A tryptophan sits in a loop of the target, a bacterial guanine deaminase, near strands that present methionine, isoleucine, tyrosine and phenylalanine side chains. A 64-residue minibinder is modelled against this surface. Every structure and outcome described here is a computed prediction, with no measurement behind it.

Target sequence: MIVLGGEIIGEGWNRVIATRDPTAHGEMVAVRDACRRIGNNGLQGCVLYTSGQPCPMCLGAIYWARIERVFYGFGTRDAAGIGFDDHFIYEQLARPAEQRAIPEIPLLRAEALEILEAFAADPGRVRY

Starting binder: RFFELFRKSFKEFLKKGEVKNFSEEQIERLYKVFFYDTFSDYYDEDELAEMAEESFKKLIKELQ

This is the structural model for those sequences.
Amino acid sequence: MIVLGGEIIGEGWNRVIATRDPTAHGEMVAVRDACRRIGNNGLQGCVLYTSGQPCPMCLGAIYWARIERVFYGFGTRDAAGIGFDDHFIYEQLARPAEQRAIPEIPLLRAEALEILEAFAADPGRVRY
Amino acid sequence: RFFELFRKSFKEFLKKGEVKNFSEEQIERLYKVFFYDTFSDYYDEDELAEMAEESFKKLIKELQ
């Protein structure tokens, strides 16, 4: 549940099984709902209220949205046990990229850097 | 049993969160969103809505 100035501006809950979407965590659904409602890609000054501690994916989305503060409740995902992987993912992100379980293989680095440099030089570029 | 533990945990959340100025309607919505987020993998939407309503009524009773 996302709140701005005491008003509920977005809400959502776990839709992973219902929508067959492994990213449809309650936090993800709420962030998308709030951005859609306000017509913006940022949630500056908003507070997120969520039932459980955010997984790494949801935490990343919270940072991208510029959410000011997060209140999380009881650790229902912790009670669901090891099979729900939040701890594993946090461990993987803490490792150097070359030591992660999923290989991350660079290709076409020189070509990609040319594009990035051209984008950086464009005075009309879209900013995130 | 799970619902009783859920209500207990939510009552502790109410003491610690920035929810003092929430209306009763906003508290009900927060509770139901947390309920759905917790239990949506285990029940269908119609069952969840009925269970959430019943569980919220018990919460209000327990807060009195």

The binder's first helix lies against the target's aromatic patch of Tyr49, Phe71 and Phe74. Its second helix runs past target Ile8 and Met1 to the tryptophan, Trp13, and its third reaches target Arg15. Each trial mutates the incumbent, the best design so far.

What does E18D/E45Q do, shortening one binder glutamate and neutralizing another? Predicted binding is about the same, and the starting design remains the incumbent. In the binder's first loop, Asp18 keeps the backbone hydrogen bond to target Tyr49 and the contact with Phe71, but loses the salt bridge to Arg69. Gln45, in the third helix, gives up the bridge to target Arg15. Neither charge pair seems essential.

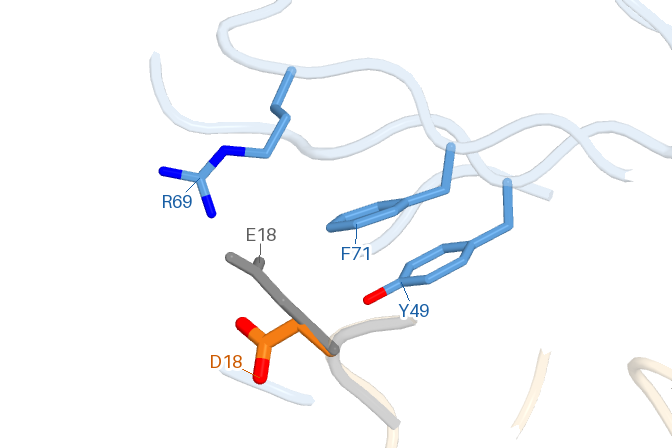
E18D, with the old side chain in gray, the new one in orange and target Tyr49, Arg69 and Phe71 in blue. In every panel, a dashed line is a polar contact in that particular model; the discussion ignores those that don't recur across predictions.

How does the first loop take two asparagines, E18N/F22N? This design is predicted to bind more weakly. Glu18 had engaged target Tyr49, Arg69 and Phe71, while Phe22 lay against target Met1 and Tyr49. The mutant cannot be placed reliably, so the loss of hydrophobic cover is only a possible explanation.

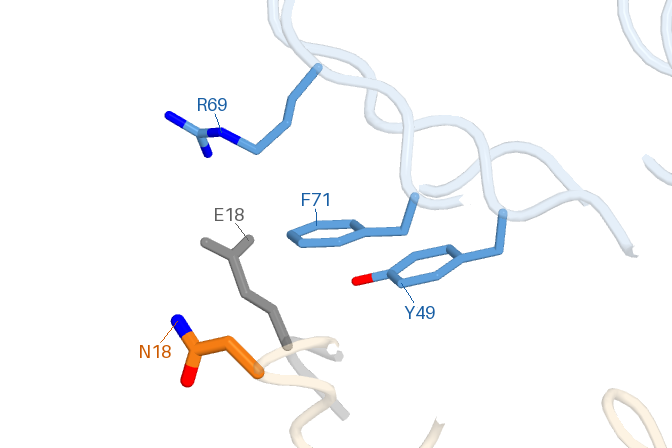
E18N beside target Tyr49, Arg69 and Phe71.

What follows from Q26M/V33N in the second helix? The pair is predicted to bind more tightly and becomes the incumbent. Met26 trades glutamine's hydrogen bond to the backbone of target Gly6 for packing across Val3, Gly6 and Ile8. Where valine had rested on target Glu11, Asn33 hydrogen bonds to the backbone of Gly12. Either change could help, even though binder Arg29 now sits near the like charge of target Arg37.

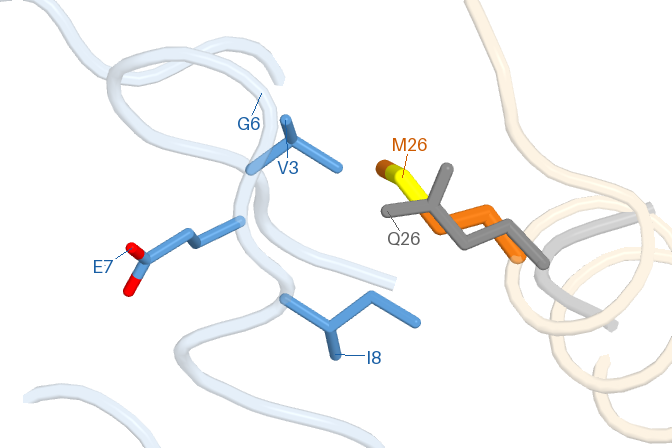
Q26M with target Val3, Gly6, Glu7 and Ile8.

What happens when D37N/E45G removes two negative charges? The binder is predicted to bind more weakly. Asn37 keeps the hydrogen bonds to target Asn14 and Ser51 and ends the like-charge pairing with Glu27, but no longer packs against Ser51. Gly45 loses the bridge to target Arg15. Since Gln45 lost it without evident cost, the looser fit at 37 or glycine's tendency to destabilize helices is a likelier cause.

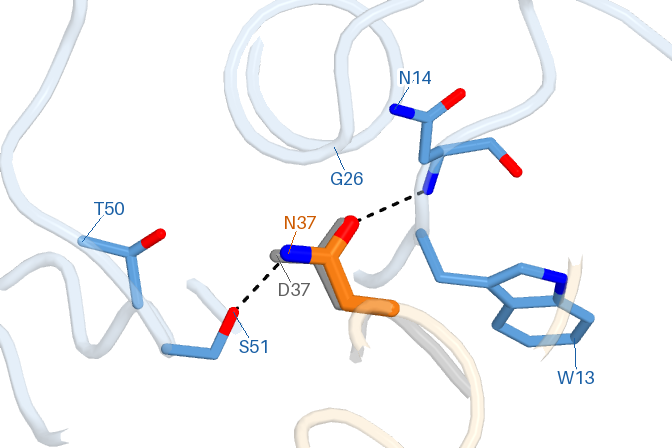
D37N among target Trp13, Asn14, Thr50 and Ser51.

Where does N33L/Y36L/L59F lead? Predicted binding is essentially unchanged, and the mutations are not kept. Leu33 replaces the hydrogen bond to target Gly12 with packing against Met1, Glu11 and Trp13, perhaps an even trade. Leu36 touches target Trp13 as tyrosine did, and position 59 stays out of the interface. Binder Asp41 also loses its hydrogen bond to target Asn14.

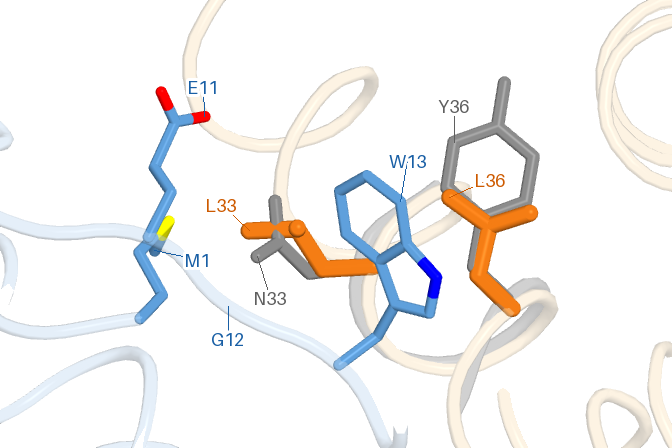
N33L/Y36L near target Met1, Glu11, Gly12 and Trp13.

How does E18P/L30E fare? It is predicted to bind far more weakly, and no dependable bound arrangement emerges. Leu30, in the second helix, had nestled against target Met1 and Tyr49, where burying a carboxylate would probably be costly. Proline may also distort the loop backbone that hydrogen bonds to target Tyr49.

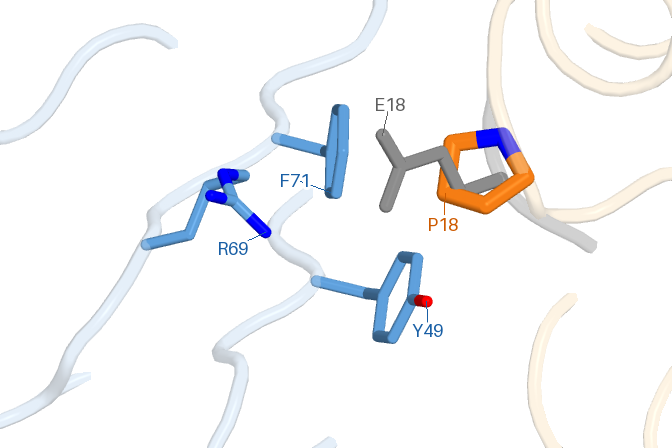
E18P with target Tyr49, Arg69 and Phe71.

What about E18N/F22Q/S40V, spread over both binder loops? The result is predicted to bind more weakly. Asn18 and Gln22 make no lasting contact, leaving their former places around target Tyr49. Val40 touches target Trp13 and Asn14 but lacks serine's hydrogen bond. Binder Met26 also leaves target Gly6, and binder Asp41 loses its bond to Asn14. The first loop's lost grip plausibly contributes.

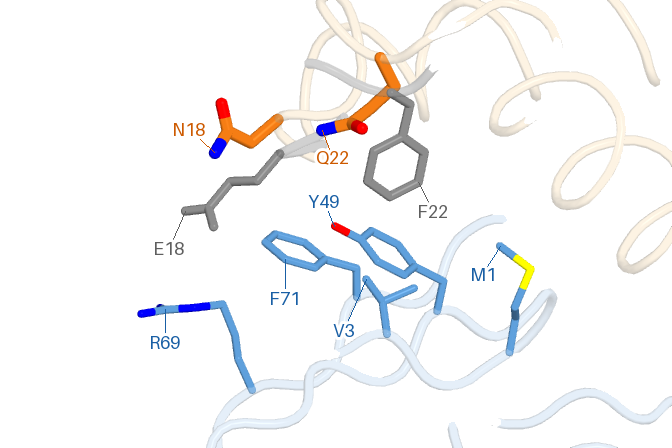
E18N/F22Q with target Met1, Val3, Tyr49, Arg69 and Phe71.

What is the effect of F6K/S40Y? The design is predicted to bind much more weakly, with its position on the target uncertain. Phe6 had met target Phe74, and Ser40 had hydrogen bonded to the backbone of target Asn14. A charged lysine may suit the aromatic patch poorly, or tyrosine may crowd the loop.

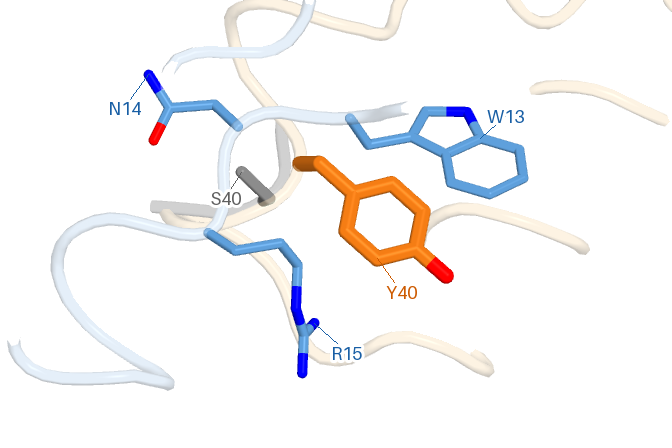
S40Y beside target Trp13, Asn14 and Arg15.

What if F13N/E18F/V19I moves a phenylalanine from the first helix into the loop? This variant is predicted to bind more weakly. Binder Phe13 had spanned target Tyr49, Phe71, Tyr72 and Gly73, whereas Asn13 reaches only Phe74. Phe18 retains target Phe71 but loses the polar links to Tyr49 and Arg69, and Ile19 touches Tyr49 as valine did. The new ring apparently cannot make up for these losses.

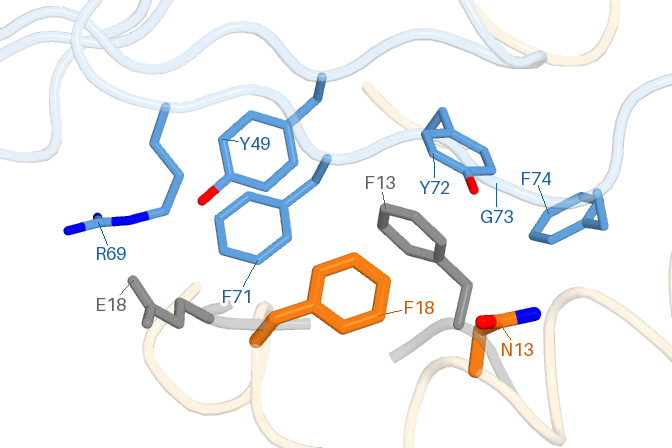
F13N/E18F against target Tyr49, Arg69, Phe71, Tyr72, Gly73 and Phe74.

How does the binder respond to V19M/D37T/Y42S? It is predicted to bind far more weakly. Met19 still meets target Tyr49, and position 42 has no steady contact before or after. Thr37, however, only grazes target Trp13 and Ser51, without aspartate's hydrogen bonds. Binder Ser40 and Asp41 lose their bonds to target Asn14, and Asp41 leaves Ile17. Asp37 may anchor this whole stretch, although removing Tyr42 could also reshape it.

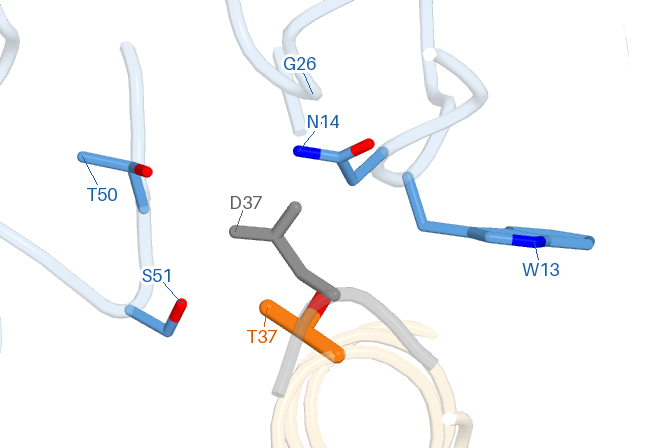
D37T among target Trp13, Asn14, Thr50 and Ser51.

What comes of F10M/L30E? The mutant is predicted to bind much more weakly and has no trustworthy placement. In the incumbent, Phe10 rests on target Phe74, and Leu30 on target Met1 and Tyr49. Both designs carrying Glu30 fall sharply, which casts suspicion on that charge, though neither tests it alone.

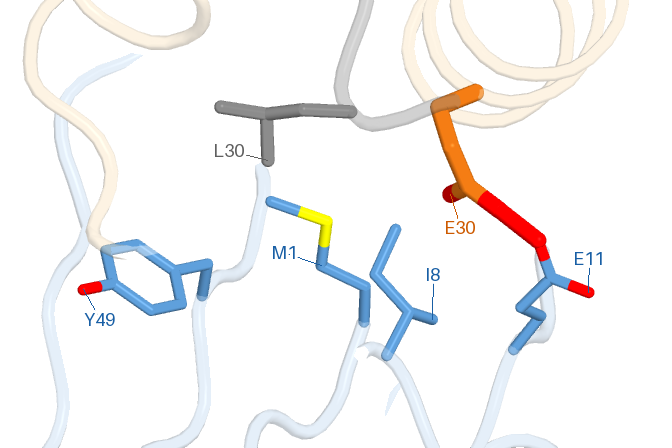
L30E near target Met1, Ile8, Glu11 and Tyr49.

And F10L/N33W, with one side chain smaller and the other larger? This too is predicted to bind far more weakly, leaving the new contacts uncertain. It removes the ring that met target Phe74 and the amide that bonded to target Gly12. Leucine was tolerated at 33, so tryptophan may be too bulky, or the ring at 10 may be needed.

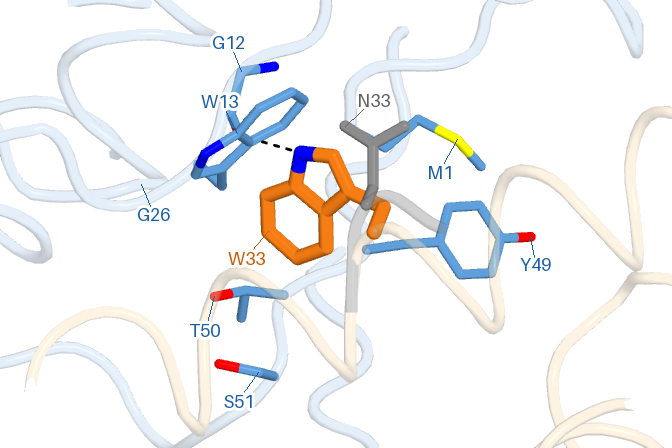
N33W with target Met1, Gly12, Trp13, Tyr49 and Ser51.

What does M26D/N33L bring to the second helix? The design is predicted to bind more weakly. Asp26 keeps only target Ile8 from methionine's wider footprint, while Leu33 again exchanges the Gly12 hydrogen bond for target Met1, Glu11 and Trp13. Because Leu33 appeared earlier in a neutral trial, the short, charged aspartate on a nonpolar surface is the stronger suspect.

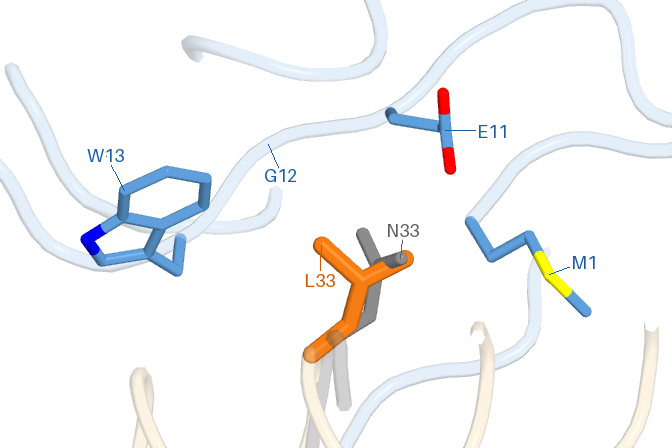
N33L beside target Met1, Glu11, Gly12 and Trp13.

How do the asparagines of Y36N/D41N compare? Predicted binding stays about level, and the incumbent stands. Asn36 still contacts target Trp13, and Asn41 stays against target Ile17 while losing the hydrogen bond to Asn14. That bond and the aromatic ring at 36 both appear dispensable.

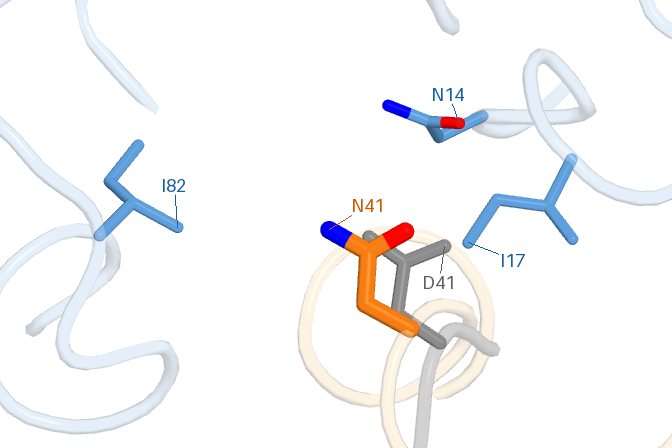
D41N with target Asn14, Ile17 and Ile82.

What happens when F34A/Y36R replaces two rings in the second helix? There is little change in predicted binding, and the pair is not adopted. Ala34 keeps target Phe74 but leaves Tyr49, Thr50 and Ser51, while Arg36 stays on Trp13. Binder Asn33, Ser40 and Asp41 lose hydrogen bonds. New packing may compensate, as binder Phe13, Ser40 and Glu45 reach target Phe74, Asn14 and Ala18, respectively.

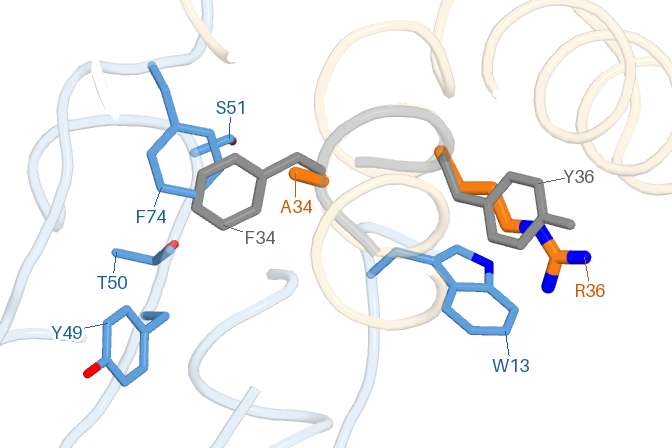
F34A/Y36R with target Trp13, Tyr49, Thr50, Ser51 and Phe74.

How does F6Y/M26W/S40E play out across three parts of the interface? It is predicted to bind more weakly. Tyr6 only brushes target Phe74 and Gly75. Trp26 meets target Met1 and Ile8 and bonds to the Gly6 backbone, but leaves Val3, and binder Phe22 loses target Met1 and Tyr49. Glu40 swaps serine's hydrogen bond for contact with target Trp13 and a salt bridge to Arg15, while binder Glu45 loses its own bridge. The new side chains may be displacing their neighbors.

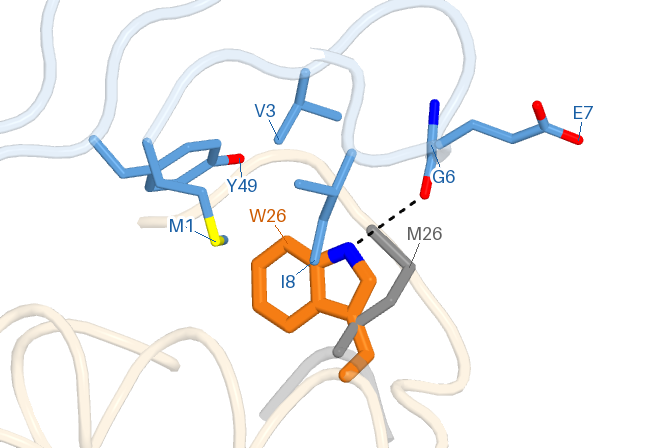
M26W among target Met1, Val3, Gly6, Glu7, Ile8 and Tyr49.

What about K32H/Y36M, one helical turn apart? The design is predicted to bind more tightly and takes over as incumbent. Lys32 had no steady partner, but His32 lies against target Trp13, and Met36 preserves tyrosine's contact with the same ring. Binder Glu45 also gains target Ala18. Fuller enclosure of the broad indole is a reasonable explanation, though neither mutation is tested alone.

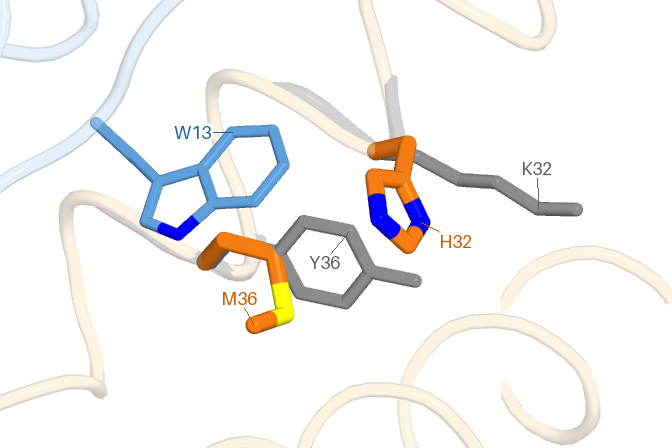
K32H/Y36M around target Trp13.

What does G17A/F34L/S40P do to the two loops and the helix between them? This variant is predicted to bind more tightly and becomes the incumbent. Ala17 reaches target Tyr49 and Phe71, where glycine had no lasting contact. Leu34 keeps target Thr50 and exchanges Tyr49 and Ser51 for Phe74, while Pro40 gives up serine's hold on target Asn14. Binder Phe10 and Phe13 gain target Phe74, and Glu18 packs against target Arg69, though contacts with target Gly73 and Ala18 lapse. A closer fit around the aromatic patch may outweigh the losses, but no single mutation can take the credit.

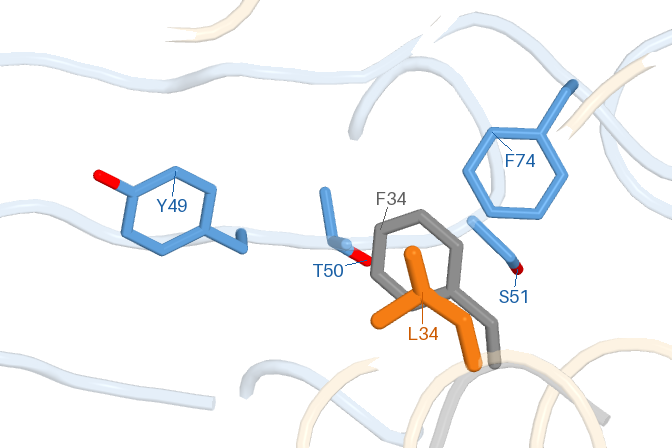
F34L with target Tyr49, Thr50, Ser51 and Phe74.

The best design overall carries G17A/Q26M/K32H/V33N/F34L/Y36M/S40P. It is predicted to bind far more tightly than the starting binder, with a confidently modelled interface.

Final binder: RFFELFRKSFKEFLKKAEVKNFSEEMIERLYHNLFMDTFPDYYDEDELAEMAEESFKKLIKELQ

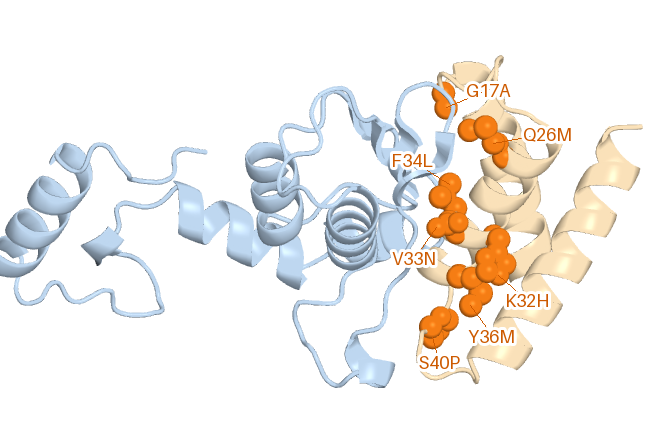
The final complex, with the target in pale blue, the binder in pale orange and the side chains that differ from the start as orange spheres.

The predictions favor a binder that covers the target's Tyr49, Phe71 and Phe74 with nonpolar side chains: phenylalanines at 6, 10 and 13, alanine at 17 and leucine at 34, helped by the backbone hydrogen bond from position 18. Around target Met1, Val3 and Ile8, they favor the hydrophobic Phe22, Met26 and Leu30. Target Trp13 is well served by His32 and Met36, although position 36 accepts varied side chains. Beside it, Asn33 and Asp37 supply hydrogen bonds to the target's loop backbone, while the salt bridges from positions 18 and 45 seem to matter less.

Because mutations always come in groups here, the warnings are inferences. The predictions disfavor designs with a charge at 6, 26 or 30, a polar amide at 13 or 22, or no ring at 10. They also disfavor those that replace Asp37 or put a bulky aromatic at 26, 33 or 40.